Scientist: The target is the association domain of a bacterial calcium/calmodulin dependent protein kinase II: MAASVTDELLQLNQTLLNAIISGDWATYESLCDPSITCFEAEARGQLVAGMAFHKYYFDLPGTPQKPAKVVTMSQPHVRLLGDSGAVLTYVRLNQSLDSAGGPQTSRVEETRVWQKMGGAWKHVHFHRSTHT

The starting design is an antibody Fv: VH: QVQLQQSAAELARPGASVKMSCKASGYSITKYFTHWIKQRPGQGLEWIGYIVAEFGLLEYNQKFRDKTTLTADKSSSTAYMQLSSLTSEDSAVYYCAREDPKSYAFAYWGQGTLVTVSA VL: QAVVTQESALTTSPGETVTLTCRSSTGAVTEYNYANWVQEKPDHLFTGLIGGASNRLPGVPARFSGSLIGDKAALTITGAQTEDEAIYFCALDVNYLTVFGGGTKLTVL

This is the structural model for those sequences.
Amino acid sequence: MAASVTDELLQLNQTLLNAIISGDWATYESLCDPSITCFEAEARGQLVAGMAFHKYYFDLPGTPQKPAKVVTMSQPHVRLLGDSGAVLTYVRLNQSLDSAGGPQTSRVEETRVWQKMGGAWKHVHFHRSTHT
Amino acid sequence: QVQLQQSAAELARPGASVKMSCKASGYSITKYFTHWIKQRPGQGLEWIGYIVAEFGLLEYNQKFRDKTTLTADKSSSTAYMQLSSLTSEDSAVYYCAREDPKSYAFAYWGQGTLVTVSA
Amino acid sequence: QAVVTQESALTTSPGETVTLTCRSSTGAVTEYNYANWVQEKPDHLFTGLIGGASNRLPGVPARFSGSLIGDKAALTITGAQTEDEAIYFCALDVNYLTVFGGGTKLTVL
């Protein structure tokens, strides 16, 4: 039961990450709660709430022109918080081609929080690291 | 075509307040970082702050936090900066500039609003 | 309280390569300082050139490039032209606040 929920959450998070790199707003929005909060570099150290900030970056001209072909969760950990909460942590690896056609990989750390709402797991918060 | 049109020059007395505008054409101003920058005669640039009203992002240089108020109106696509308790140190040209979301450059600049504070 | 420092003046000649630098009092300049380069020509004509250390805006001549060199941000003009005579400001994001440098007056003789 716990292992099955863990596998479900990992699959949902992988679906979320695939939607991000492919610019699939419909899938991304369906997985997120409208009250979602986040910390990420684009918000300059400020907590952002709501989906509008995310849609803005999905809709930027030429997005998704991004050449990232694969996104992988390295060493993912799922911490269940009772029956209705989960914290997912991992190193996110984005794999793409550089301008010469050679492989390149970038990495960031992510923490994503999921909450079961109305019988469905929803993405409610994330923190993406910056390099220090 | 993206353009930023700023309001006309202001002449004010010490202790007064002025509110200047920065009207965007070609885009919705509330979805972008609009920066405000001060330039005193013969001097360099000072960053005042930015606003992205639709996303609730607002930041001030600490020097200007008690001096300035940044707002924006979506329906008119206009950003505003109010200067309060004016002194001669506030005499300057004030610019609005839009940050480009891909490059992070200050891509588009308004023509500036001259504020003159005289006794 | 961060201070951003630039050369006060530099002189170059048409066809030469010149590099302007931008340093922070708080430490080495990295990609997370989002170095920004702005050109001021006479009558307060401001033009954005580079953001995020190296991201050139469309329409900016290819002779302008931004990079991180050692502990500093740098603007390099490869093959300077007489119209490049201007004041160049850098700005850095330091702890989520933007700080302008004092500007570099570039003379092209």

How does it sit on the target?

Colleague: Every structure and binding outcome here is a computed prediction, with nothing measured. H: and L: mark the antibody's heavy and light chains, each numbered sequentially, and residues without a prefix are the target's.

H:Phe33 and L:Tyr96 rest against Arg44 in a target loop, and H:Glu99 forms a salt bridge with it. Nearby Gln46 touches H:Leu57 and hydrogen-bonds with H:Tyr50 and the backbone of H:Leu58. On a target helix, H:Phe55 covers Ala52, Phe53 and Tyr56, and H:Lys31 also meets Tyr56. H:Pro101 and H:Lys102 reach Leu60 and Pro61 respectively, while L:Tyr32 lies against Thr130 and His131.

Scientist: What does L:Tyr96Arg, in CDR-L3, do?

Colleague: It is expected to make a much weaker binder. The tyrosine lies against Arg44 and Gly45, whereas the arginine variant cannot be placed reliably on the target. Trading an aromatic ring for a positive charge beside Arg44 plausibly costs packing and adds repulsion.

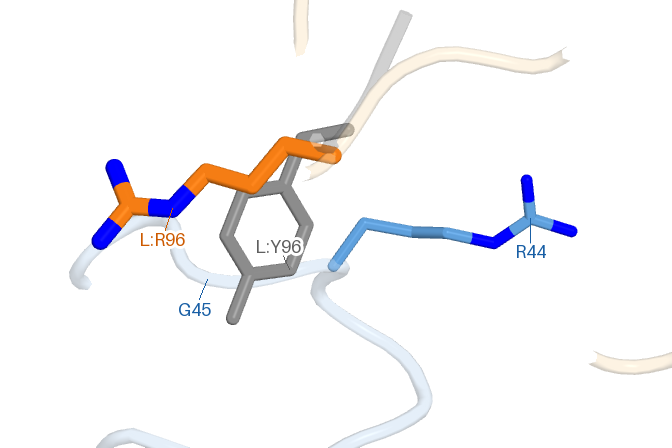
L:Tyr96Arg is shown with target Arg44 and Gly45, with the old side chain gray, the new one orange and target residues blue. Only one of the repeated predictions is pictured each time, with dashes for its possible hydrogen bonds; the description keeps to bonds found in a majority of the models.

Scientist: And L:Asp93Glu, in the same loop?

Colleague: Predicted binding is about the same. Aspartate only grazes Arg44, while the longer glutamate reaches it to form a salt bridge. That brings no clear benefit, so the starting sequence remains the working design, the one each trial is compared with.

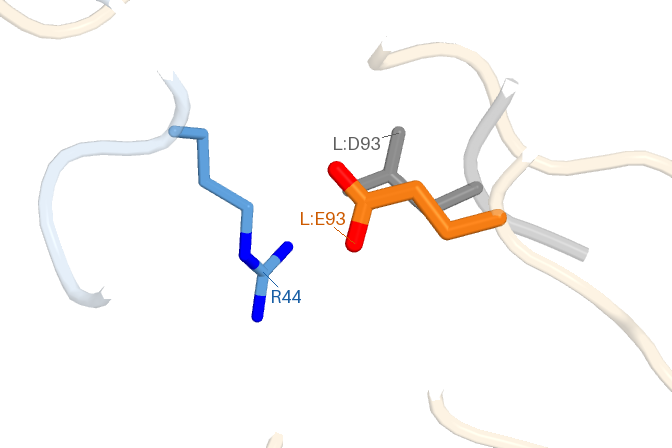
L:Asp93Glu is shown beside target Arg44.

Scientist: Suppose it comes with two CDR-H3 mutations, as H:Lys102Leu/H:Tyr104His/L:Asp93Glu?

Colleague: That combination is expected to be a stronger binder, and it becomes the working design. H:Lys102 had a hydrogen bond to the backbone of Pro61; the leucine instead settles against Leu60. H:His104, like the tyrosine before it, only brushes Glu42 and Arg44, and here L:Glu93 hardly reaches Arg44. The nonpolar pairing of two leucines is an appealing explanation, but this trial cannot assign credit to one mutation.

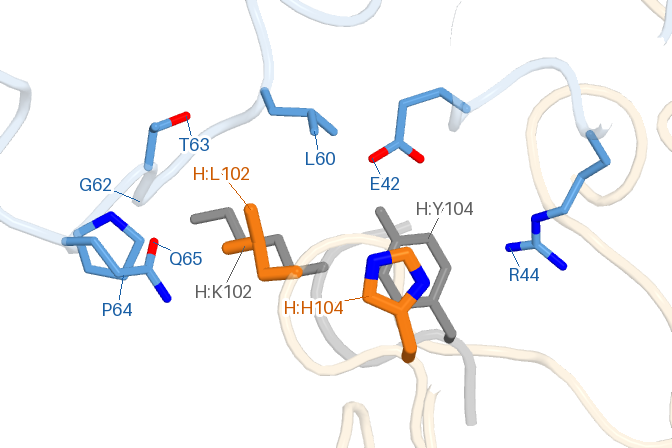
H:Lys102Leu/H:Tyr104His is shown with target residues including Glu42, Arg44 and Leu60.

Scientist: How about H:Phe33Tyr, in CDR-H1?

Colleague: Neither a stronger nor a weaker binder is expected. The ring stays against Arg44 and its new hydroxyl bonds to the backbone of Glu42, but the backbone of H:Lys31 loses a hydrogen bond to Tyr56. The two may offset each other, and phenylalanine stays.

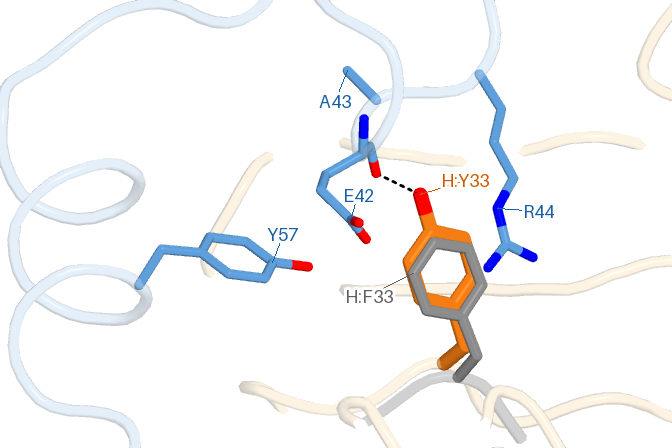
H:Phe33Tyr is shown among target Glu42, Ala43, Arg44 and Tyr57.

Scientist: What happens with H:Tyr50Ala, in CDR-H2?

Colleague: The prediction is a far weaker binder. In the working design, this tyrosine both leans on Arg44 and hydrogen-bonds to Gln46. Alanine keeps no lasting contact, presumably because it is too short. Elsewhere, L:Tyr32 gains a bond to the backbone of Arg107 but loses its packing against His131.

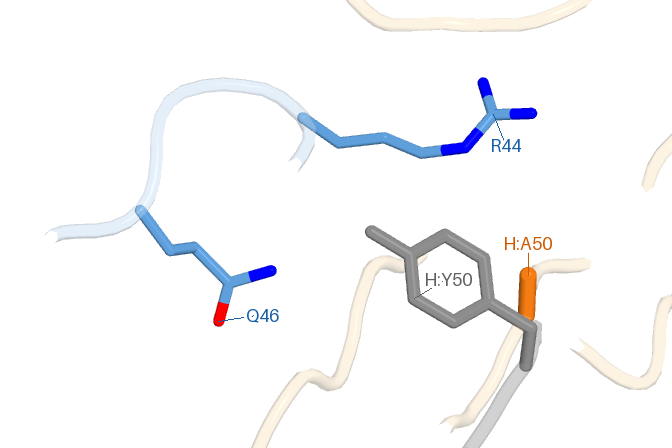
H:Tyr50Ala is shown with target Arg44 and Gln46.

Scientist: And H:Phe55Trp/H:Leu57Ile/H:Glu99Pro, across CDR-H2 and CDR-H3?

Colleague: This variant is expected to be a much weaker binder. The original residues supply the cover over the helix, packing against Gln46 and a salt bridge to Arg44. With all three replaced, no dependable bound arrangement emerges. Tryptophan's bulk, isoleucine's branching or proline's backbone constraint could each contribute, and their effects cannot be separated.

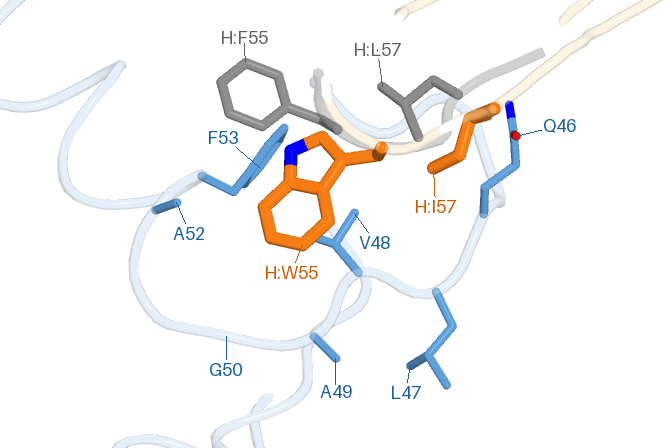
H:Phe55Trp/H:Leu57Ile is laid onto the earlier design's pose, near target residues including Gln46, Ala52 and Phe53.

Scientist: What about L:Tyr96Asp?

Colleague: A weaker binder is expected. Aspartate still touches Arg44 but loses Gly45, and despite its charge it forms no salt bridge. L:Glu93 gains contact with Arg44, while H:Lys31 stops packing against Tyr56. Since both charges fare worse than tyrosine here, the broad ring probably matters more than charge matching.

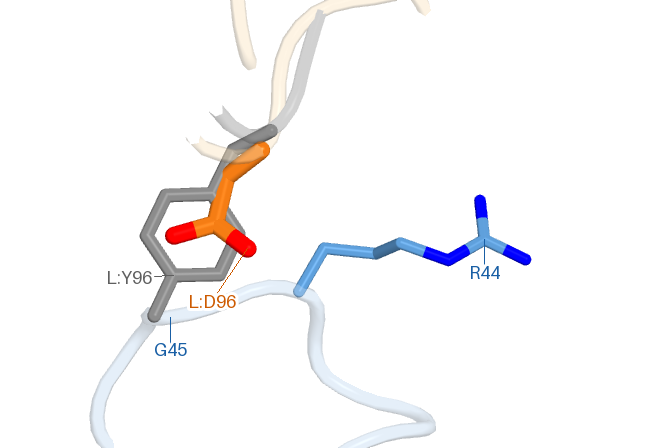
L:Tyr96Asp is shown beside target Arg44 and Gly45.

Scientist: How does H:Glu99Gln, in CDR-H3, fare?

Colleague: It is expected to be a stronger binder and is carried into the working design. The salt bridge to Arg44 becomes a hydrogen bond, and H:Pro101 gains contact with Tyr57. Glutamine has glutamate's reach without its charge, so it may hold the arginine while costing less to remove from water. A better-seated loop could also contribute.

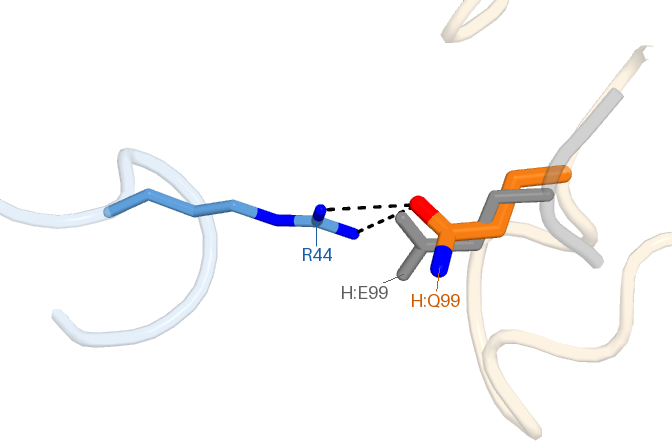
H:Glu99Gln is shown with target Arg44.

Scientist: What follows from H:Gln99Glu/H:His104Lys/L:Tyr96Gly?

Colleague: Together they are expected to give a far weaker binder. The glutamate's salt bridge returns, and H:Pro101 loses Tyr57. H:His104, which by now hydrogen-bonds to Arg44, gives way to a lysine that puts positive charge near that arginine. L:Tyr96 had packed against Arg44, Gly45 and Thr130 and bonded to Thr130, whereas glycine only skims Arg44. Any of these could hurt, and added packing by L:Tyr32 and L:Glu93 does not compensate.

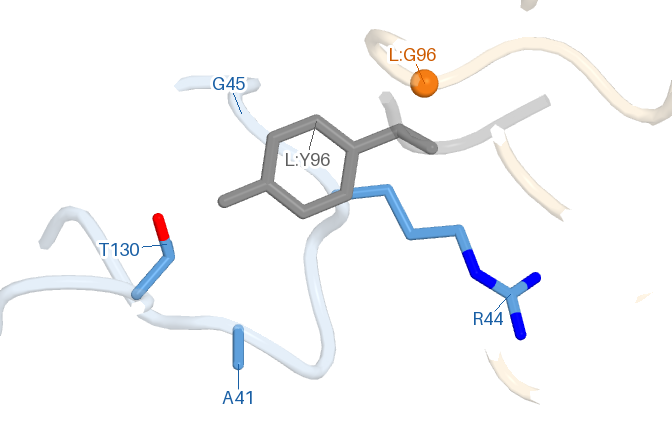
L:Tyr96Gly is shown with target Ala41, Arg44, Gly45 and Thr130.

Scientist: And H:Leu102Tyr?

Colleague: That is expected to be a weaker binder. Either side chain rests on Leu60, but with tyrosine the neighbouring H:Pro101 loses its contact with Tyr57. The larger ring may shift how CDR-H3 meets the helix, so leucine's shape seems the better fit.

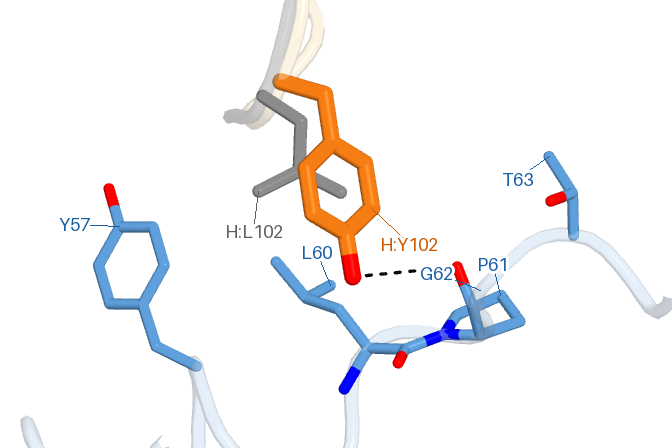
H:Leu102Tyr is shown near target Tyr57 and the stretch from Leu60 to Thr63.

Scientist: What does H:Tyr50Leu give?

Colleague: A much weaker binder, by prediction. Leucine keeps contact with Arg44 but cannot hydrogen-bond to Gln46. Arg44 also loses its packing with H:Phe33 and its bond to H:Gln99. New contacts elsewhere, including H:Glu54 with Tyr56 and H:Leu102 with Tyr57, do not make up for it. Taken with the alanine result, this suggests the position needs more than nonpolar bulk, probably the ring and its hydroxyl.

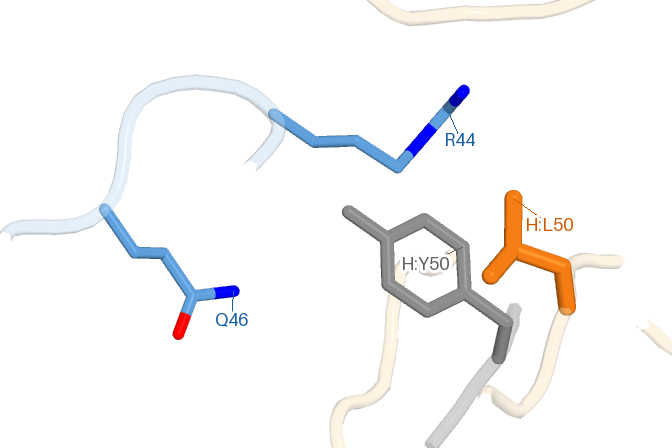
H:Tyr50Leu is shown beside target Arg44 and Gln46.

Scientist: How about H:Val52Phe, also in CDR-H2?

Colleague: This one is expected to be a stronger binder, and it becomes the working design. Valine has no consistent contact with the target, whereas phenylalanine reaches Tyr56 on the helix. L:Tyr96 also picks up Ala41. The ring likely fills unused space against an aromatic partner.

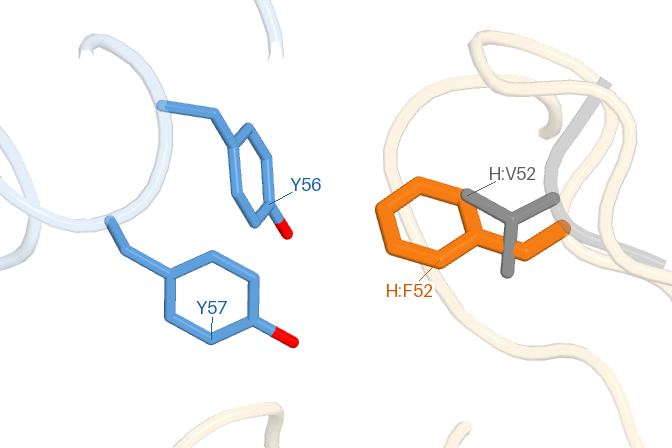
H:Val52Phe is shown with target Tyr56 and Tyr57.

Scientist: And H:Lys31Leu, in CDR-H1?

Colleague: Expected binding is essentially unchanged, so lysine stays. Both residues hydrogen-bond to Tyr56 through their own backbone, which may explain why the side chain matters little. L:Tyr96 loses Ala41 without an evident cost.

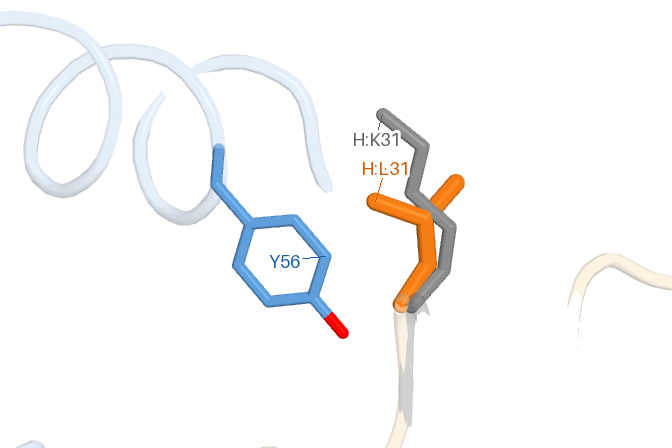
H:Lys31Leu is shown beside target Tyr56.

Scientist: What is the effect of H:Leu102Pro?

Colleague: It is expected to be a comparable binder, and it is not carried forward. In the current working design, leucine touches Tyr57, Leu60, Thr63 and Gln65, while proline merely brushes Glu42. L:Tyr96 also loses Thr130. However, H:His104 gains a hydrogen bond to Glu42 and packing against Arg44. That may compensate, though the contacts do not fully explain why so much can be given up.

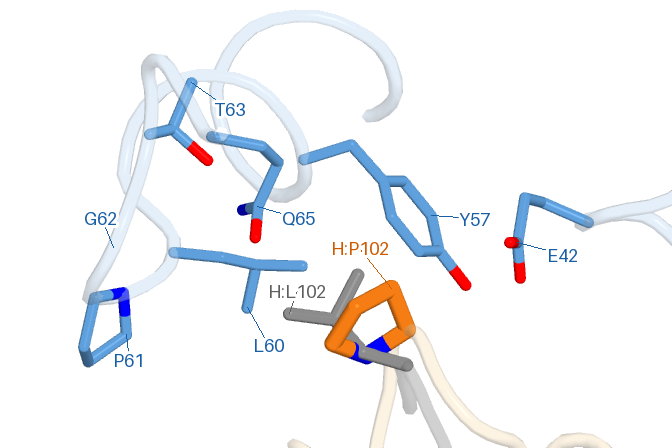
H:Leu102Pro is shown with target residues including Glu42, Tyr57, Leu60, Thr63 and Gln65.

Scientist: What about H:Leu57Thr, in CDR-H2?

Colleague: The expectation is a weaker binder. Leucine spans Ala43 and Gln46, but the shorter, more polar threonine retains only Gln46. The working design's salt bridge between L:Glu93 and Arg44 goes too, as does the contact of L:Tyr96 with Ala41. Leucine's nonpolar reach may help seat this whole target loop.

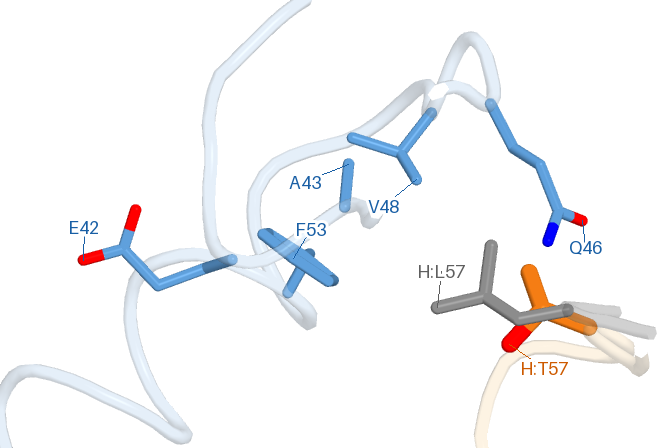
H:Leu57Thr is shown among target Glu42, Ala43, Gln46, Val48 and Phe53.

Scientist: And H:Lys31Leu/H:Leu102Tyr/L:Tyr32Gly?

Colleague: That set is expected to be a weaker binder. H:Leu31 keeps the backbone bond to Tyr56. H:Tyr102 touches Leu60 and Thr63 and bonds to the latter, but gives up Tyr57 and Gln65. In CDR-L1, glycine removes the ring that lay against His131. H:His104 gains packing with Arg44, while H:Pro101 loses Tyr56, L:Glu93 its salt bridge and L:Tyr96 its contact with Ala41. H:Leu102Tyr was already unfavorable alone, so the loss cannot be pinned on the glycine.

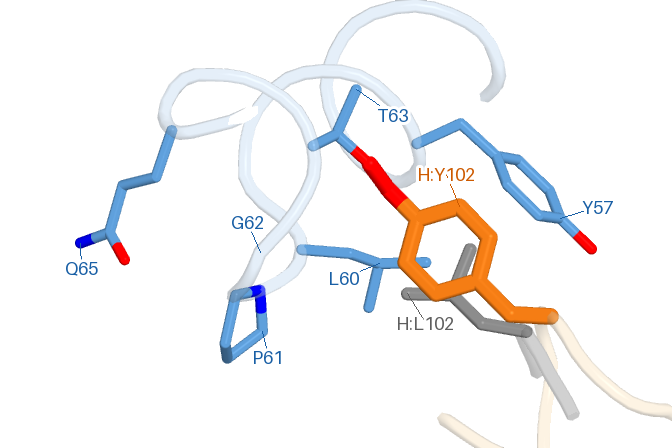
H:Leu102Tyr is shown with target residues including Tyr57, Leu60, Thr63 and Gln65.

Scientist: Which design comes out best overall?

Colleague: The working design carrying H:Val52Phe/H:Glu99Gln/H:Lys102Leu/H:Tyr104His/L:Asp93Glu. It is expected to be a much stronger binder than the start, and its interface is modelled with confidence. Its sequence is: VH: QVQLQQSAAELARPGASVKMSCKASGYSITKYFTHWIKQRPGQGLEWIGYIFAEFGLLEYNQKFRDKTTLTADKSSSTAYMQLSSLTSEDSAVYYCARQDPLSHAFAYWGQGTLVTVSA VL: QAVVTQESALTTSPGETVTLTCRSSTGAVTEYNYANWVQEKPDHLFTGLIGGASNRLPGVPARFSGSLIGDKAALTITGAQTEDEAIYFCALEVNYLTVFGGGTKLTVL

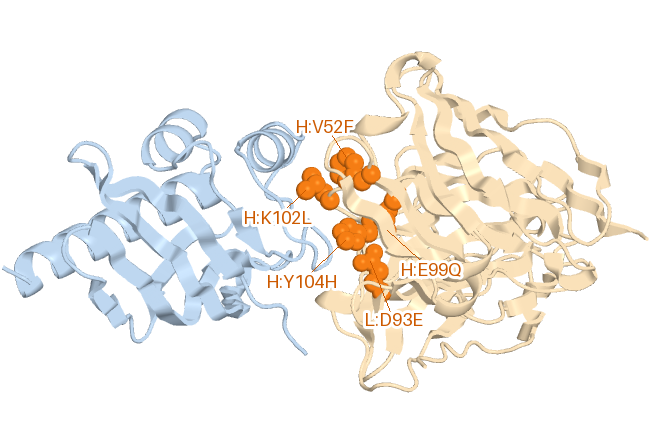
The whole final complex is shown with the target pale blue, the binder pale orange and the side chains that differ from the start as orange spheres.

Scientist: So what does this target want from a binder?

Colleague: The predictions favor surrounding Arg44 with aromatic rings, from H:Phe33, H:Tyr50 and L:Tyr96, and giving it a neutral hydrogen-bonding partner in H:Gln99. Opposite charge is no automatic gain: L:Glu93 forms a salt bridge in the final design, yet that mutation alone makes little difference. Gln46 is held by H:Tyr50, the nonpolar side chain of H:Leu57 and the backbone of H:Leu58.

Along the helix and the following loop, they favor nonpolar surface, with H:Phe52 and H:Phe55 against Tyr56, and H:Pro101 and H:Leu102 against Tyr57 and Leu60. There is some latitude, since H:Lys31Leu, H:Phe33Tyr and H:Leu102Pro are each tolerated.

They argue against replacing H:Tyr50 with an aliphatic residue or L:Tyr96 with a charged one, shortening H:Leu57 to threonine, or enlarging H:Leu102 to tyrosine. Positive charge beside Arg44 is probably best avoided as well.